The target is an oxidoreductase molybdopterin binding domain-containing protein from Pseudonocardiaceae.

Target sequence: MSSFAGIPTQRTPLSEDQVLVTGDINHEWVFRTSHLDAHARDPVNVQYRTTRVREVHQVQGVPLHDVLGRVGLRTSEGSKMDELSFVVVASSTDGYRVLLSWAEVDPEFGACSALLATRYNGRLLTRPTLVTPRDGRASRYVRDVARLEITRFGVGRS

Starting minibinder sequence: SERRRALLRALADGLEELGIDDPFTQFDVANAGDVERMSPSDRRSLARVYRSIGRQYDEPVREAMERVAEALEAGATREAVRRAVEELNRLLAR

Co-folded model of the target and the binder:
Amino acid sequence: MSSFAGIPTQRTPLSEDQVLVTGDINHEWVFRTSHLDAHARDPVNVQYRTTRVREVHQVQGVPLHDVLGRVGLRTSEGSKMDELSFVVVASSTDGYRVLLSWAEVDPEFGACSALLATRYNGRLLTRPTLVTPRDGRASRYVRDVARLEITRFGVGRS
Amino acid sequence: SERRRALLRALADGLEELGIDDPFTQFDVANAGDVERMSPSDRRSLARVYRSIGRQYDEPVREAMERVAEALEAGATREAVRRAVEELNRLLAR
Repeated sequence: MSSFAGIPTQRTPLSEDQVLVTGDINHEWVFRTSHLDAHARDPVNVQYRTTRVREVHQVQGVPLHDVLGRVGLRTSEGSKMDELSFVVVASSTDGYRVLLSWAEVDPEFGACSALLATRYNGRLLTRPTLVTPRDGRASRYVRDVARLEITRFGVGRS
Repeated sequence: SERRRALLRALADGLEELGIDDPFTQFDVANAGDVERMSPSDRRSLARVYRSIGRQYDEPVREAMERVAEALEAGATREAVRRAVEELNRLLAR
């Protein structure tokens, strides 16, 4: 009796507010946006240009490096600075996605200051928005993030 | 693997029902077996969650989930629980 009779084995889909953290990491993770919001820092203003106007918004969230700090990159033994071969891929439910180098996220290297925003203009988001406050345009903002995938590019591939 | 991701989703739901909403605490439980902040009552409840999820799997995964549940109920050391969780996660990666 190795399986429960009459119940099909199915993948459990992400709930509408869940985010999956996966990839070439030691520790995968699933969290809800509303629960991450308890760790959100004080609001910050972000601004960016569109074709005709400058937009200003207030965002609250958790620094991306704090969200990703425990996952443990699956580095190669003996490779010098192997963490620099990693990228973070943030993917929206609608298929839009953006890449950040690990170095941009890691405060020891970059000044990216990327946030995983849980509140946008005071409103709790169903799924977080990736926000890049130092960008002059919003092209790297990713709404409705469902997946953060951390990918290592292989030795010799660079 | 998809089986491991399914476990993570089911554990997140189960921990939430126990009132454990903090995502970093959920991470530490699921990946490191860090149950040091859990009361004996919470550990017994988590053991029931592992057993419930385990009924949906065949051996050797079901037995590995039972090993985690047994360690939780026995009040085993953090290291013993961690070792059981790591073995389960290794089997799910296959």

Binding was never measured; all structures and effects described here are computed predictions.

## Arg9 to Tyr

Mutating Arg9 to Tyr, in the binder's first helix, increased predicted affinity. The arginine had rested against target Val30, and the tyrosine kept that contact while also reaching target Gln18. An uncharged ring probably suited this partly nonpolar strand surface better. Tyr9 entered the parent sequence.

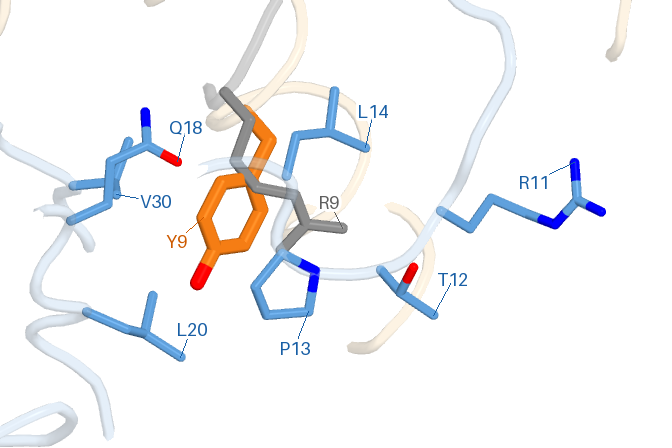
Arg9 to Tyr, with the old side chain gray, the new one orange, and target residues, including Gln18 and Val30, blue. Dashes in these pictures mark polar contacts in a single prediction; the text follows the consensus of the predictions, so the two can differ.

## Phe24 to Glu, Asp28 to Leu

Predicted affinity decreased sharply with Phe24 to Glu and Asp28 to Leu, both in the second helix. Phe24 had nestled among target Trp29, Leu36, His39 and Arg70, while Asp28 formed a salt bridge to that arginine. The candidate could not be placed reliably on the target. Putting a charge in a largely hydrophobic site and removing an ion pair were both plausible causes.

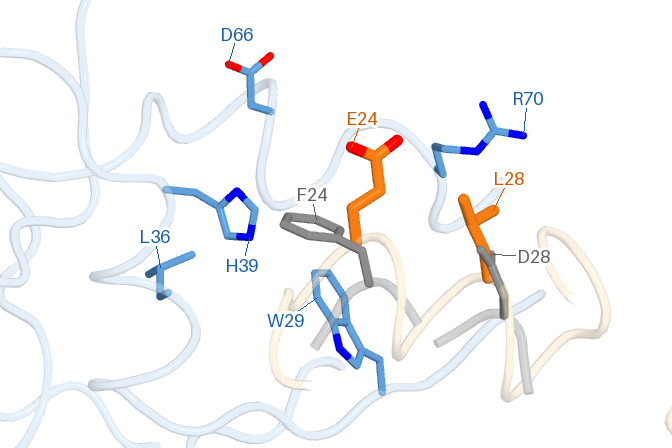
Phe24 to Glu and Asp28 to Leu, near target Trp29, Leu36, His39 and Arg70.

## Phe24 to Ile, Phe27 to Val

Phe24 to Ile with Phe27 to Val was expected to hurt badly. These second-helix rings shared target Trp29 and Arg70, and Phe27 also touched target His27. With the smaller side chains, no dependable binding mode emerged, suggesting that hydrophobicity alone could not replace the size or flat face of at least one ring.

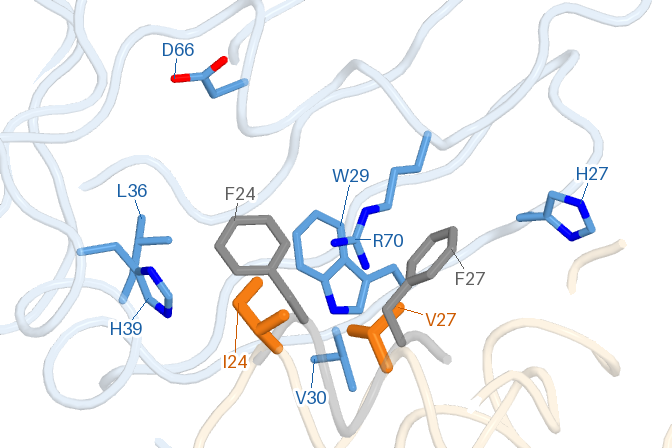
Phe24 to Ile and Phe27 to Val, overlaid on the parent's pose beside target His27, Trp29 and Arg70.

## Arg5 to Gln, Asp13 to Glu

Together, Arg5 to Gln and Asp13 to Glu in the first helix increased predicted affinity. Gln5 preserved contacts with target Leu20 and Thr22, and replaced a salt bridge to target Glu28 with a hydrogen bond. It also removed a positive charge near target Arg147. Glu13 lost the aspartate's salt bridge to target Arg32 and found no stable partner. Relief of repulsion may explain the gain, though neither mutation was tested alone. Both were carried forward.

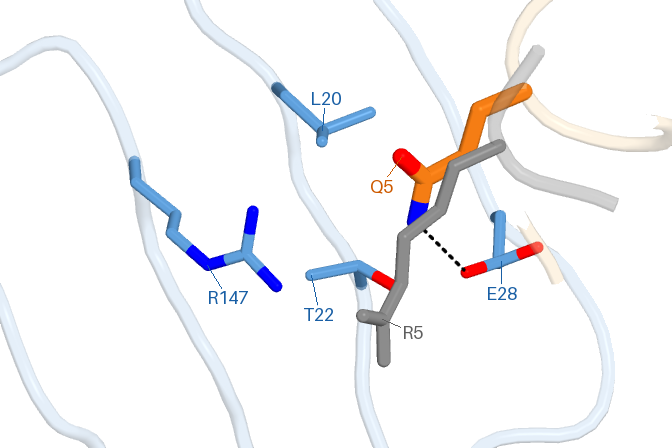
Arg5 to Gln, with target Leu20, Thr22, Glu28 and Arg147.

## Arg4 to Glu

Arg4 to Glu, early in the first helix, decreased predicted affinity. The arginine had paired with target Glu28, despite lying near target Arg74. Reversing the charge set two carboxylates side by side, and binder Gln5 also lost its hydrogen bond to target Glu28. The arginine's favorable contacts apparently outweighed its repulsion.

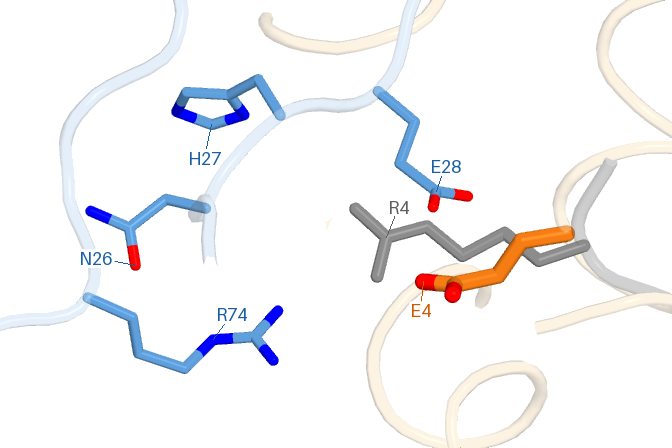
Arg4 to Glu, beside target Glu28 and Arg74.

## Asp28 to Val, Asn31 to Asp

The candidate carrying Asp28 to Val and Asn31 to Asp in the second helix showed a large decrease in predicted affinity. Valine gave up the salt bridge to target Arg70, and binder Phe24 stopped packing against that residue. At position 31, the hydrogen bond moved from the backbone of target Glu28 to that of His27. Binder Gln5 and Leu8 lost contacts too, so the disturbance reached both helices.

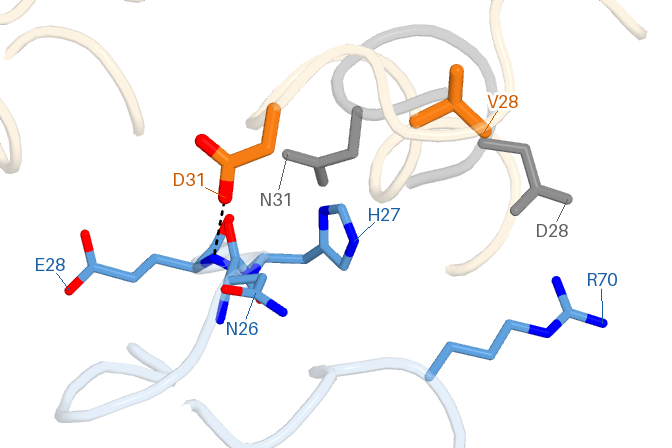
Asp28 to Val and Asn31 to Asp, with target His27, Glu28 and Arg70.

## Tyr9 to Val, Glu16 to Asp

Shortening two first-helix side chains, Tyr9 to Val and Glu16 to Asp, was expected to help. Valine retained target Val30 but let go of Leu14 and Gln18. Aspartate kept the salt bridge to target Arg32 without the glutamate's packing against Arg32 and His35. These reduced contacts did not explain the gain, nor could it be assigned to either mutation. Both joined the parent sequence.

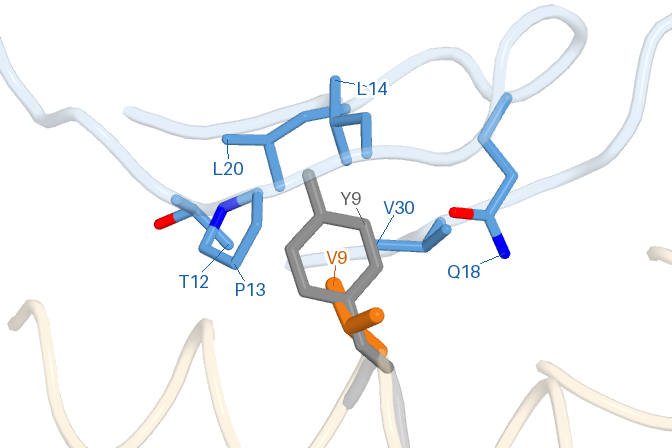
Tyr9 to Val, facing target Leu14, Gln18 and Val30.

## Arg4 to Phe, Pro23 to Arg

With Arg4 to Phe and Pro23 to Arg, predicted affinity decreased steeply. Pro23, at the start of the second helix, had fitted against target Trp29, His35, Leu36 and His39, where a long, charged side chain was probably hard to accommodate. Phenylalanine could not supply Arg4's polar bonds to target Asn26 and Glu28. The candidate's placement was too uncertain to read new contacts.

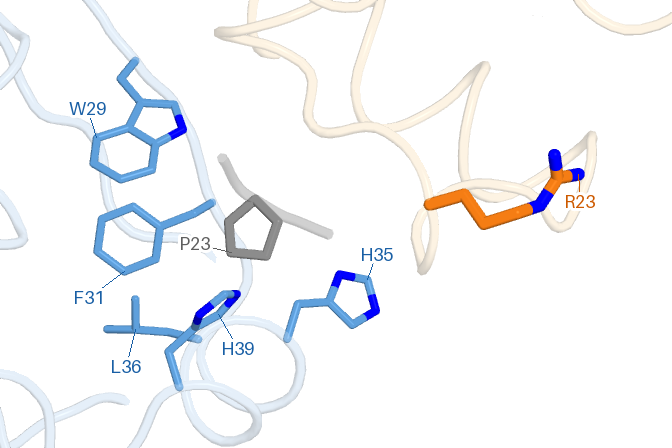
Pro23 to Arg, overlaid on the parent's pose among target Trp29, His35, Leu36 and His39.

## Asp16 to Tyr

Asp16 to Tyr, late in the first helix, was expected to hurt. The ring lay against target Arg32 and His35, but the salt bridge to Arg32 was gone. The added packing seemed a poor exchange for the charge.

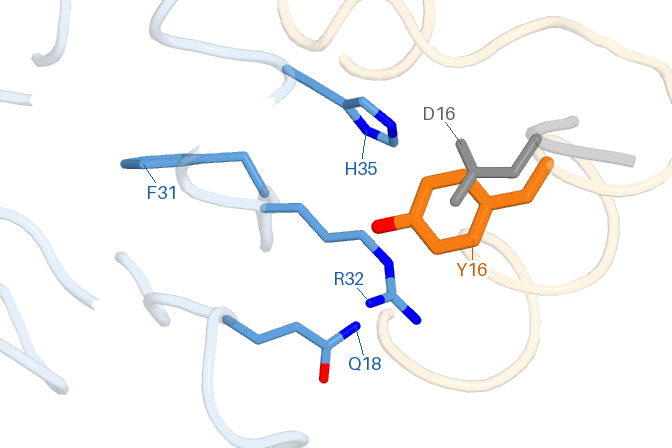
Asp16 to Tyr, beside target Arg32 and His35.

## Asp16 to Leu

Changing Asp16 to Leu decreased predicted affinity. Like tyrosine, leucine traded the ion pair for packing against target Arg32 and His35. That both aromatic and aliphatic side chains fell short pointed to the missing carboxylate as the likely cause.

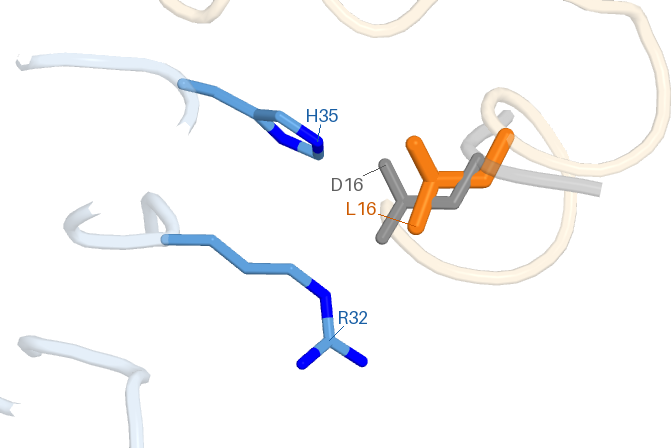
Asp16 to Leu, with target Arg32 and His35.

## Asp16 to Arg, Asp28 to Thr

Combining Asp16 to Arg with Asp28 to Thr greatly decreased predicted affinity. The aspartates had tied the first helix to target Arg32 and the second to target Arg70. No trustworthy arrangement of the complex was found, perhaps because both salt bridges were removed and Arg16 would face a like charge.

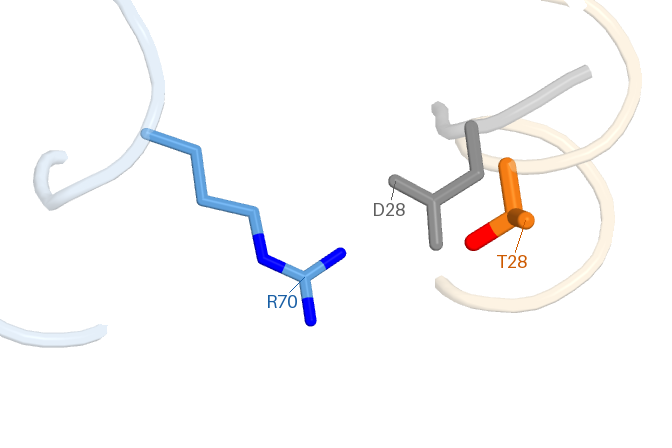
Asp28 to Thr, overlaid on the parent's pose next to target Arg70.

## Arg4 to Lys, Pro23 to Val

Predicted affinity decreased for Arg4 to Lys with Pro23 to Val. Lysine touched target Glu28 but reproduced neither the salt bridge nor the hydrogen bond to the backbone of target Asn26. Valine stayed in the proline's site and reached target Phe31, but lost target His39 and the backbone hydrogen bond to target Trp29. Keeping charge and nonpolar character did not preserve the detailed fit.

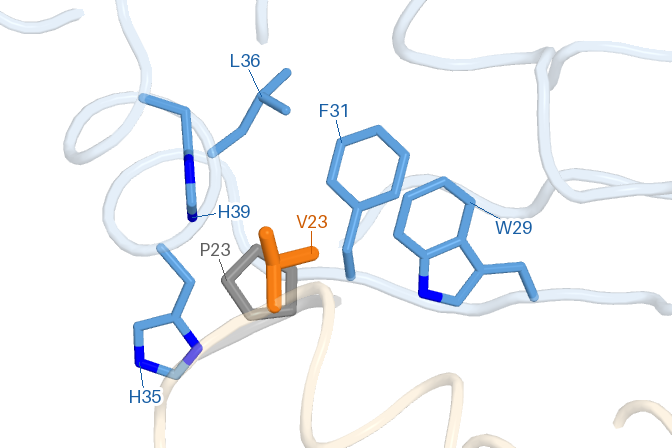
Pro23 to Val, among target Trp29, Phe31, His35, Leu36 and His39.

## Ser1 to Glu, Arg4 to Val

At the binder's N-terminal end, Ser1 to Glu and Arg4 to Val were expected to hurt considerably. Ser1 had only grazed target Glu28, and its replacement made no lasting contact. Val4 merely brushed that target residue, without the arginine's polar bonds. Binder Gln5 also lost its hydrogen bonds to target Thr22 and Glu28, suggesting that the local polar network had loosened.

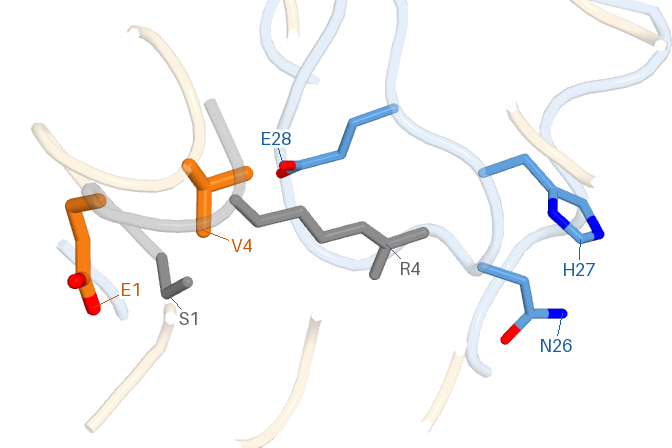
Ser1 to Glu and Arg4 to Val, near target Asn26, His27 and Glu28.

## Asn31 to Ile

In the second helix, Asn31 to Ile decreased predicted affinity. Isoleucine still leaned on target His27 but could not hydrogen bond to it or to the backbone of target Glu28. A new contact between binder Phe27 and target Val71 apparently did not make up for the lost amide.

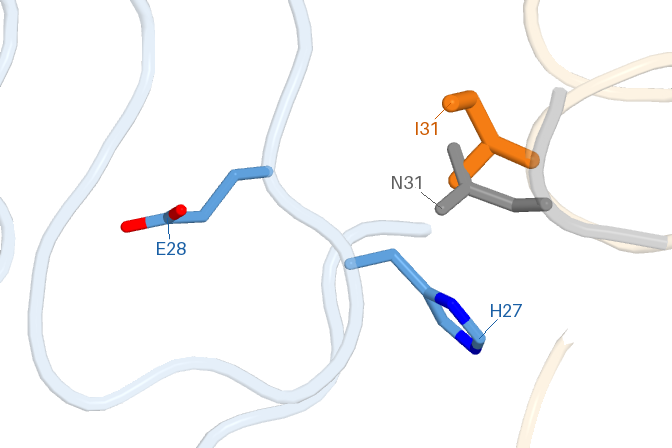
Asn31 to Ile, beside target His27 and Glu28.

## Glu13 to His, Asp16 to Ile

Glu13 to His and Asp16 to Ile, both in the first helix, brought a large decrease in predicted affinity. Glu13 had only skimmed the target, and histidine found no steady partner. Ile16 packed against target Arg32 and His35 in place of the salt bridge, while binder Gln5, Pro23 and Asn31 lost hydrogen bonds. This fitted a preference for an acid at position 16, although His13 may have contributed.

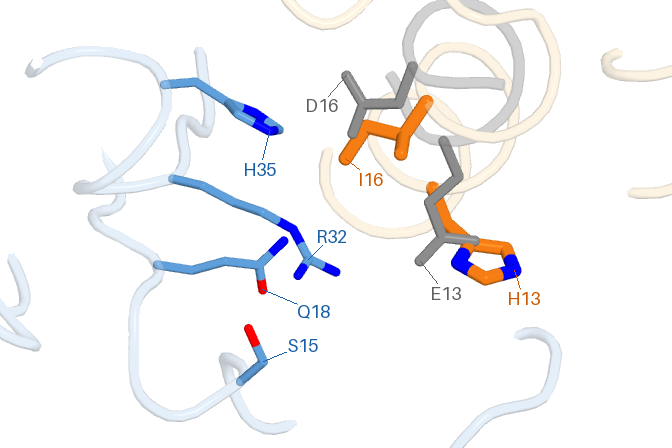
Glu13 to His and Asp16 to Ile, with target Ser15, Gln18, Arg32 and His35.

## What the target favored

The best design carried Arg5 to Gln, Arg9 to Val, Asp13 to Glu and Glu16 to Asp. Its interface was modelled with confidence, and its predicted affinity was far above that of the start.

Final sequence: SERRQALLVALAEGLDELGIDDPFTQFDVANAGDVERMSPSDRRSLARVYRSIGRQYDEPVREAMERVAEALEAGATREAVRRAVEELNRLLAR

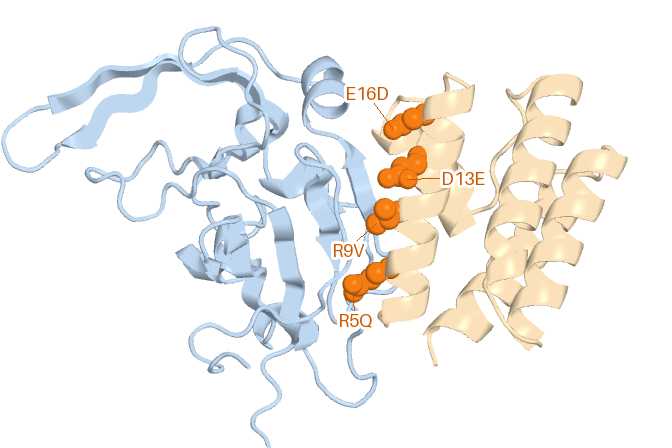
The final complex, with the target pale blue, the binder pale orange, and side chains that differ from the start as orange spheres.

The predictions favored a second helix that set Pro23, Phe24 and Phe27 around target Trp29, with polar contacts on either side. These called for acids at binder positions 16 and 28, facing target Arg32 and Arg70, and an amide at 31 for target His27 and the adjacent backbone. Positions 23, 24, 27 and 28 were changed only in double mutations, so their individual needs were less certain.

Along the first helix, the preferred combination was arginine at 4 for target Glu28, a neutral hydrogen-bonding residue at 5 near target Arg147, and an uncharged side chain at 9 against target Val30. The predictions argued against shrinking both phenylalanines, introducing charge into the patch around target Trp29, or trading the polar bonds at positions 4, 16, 28 and 31 for nonpolar bulk.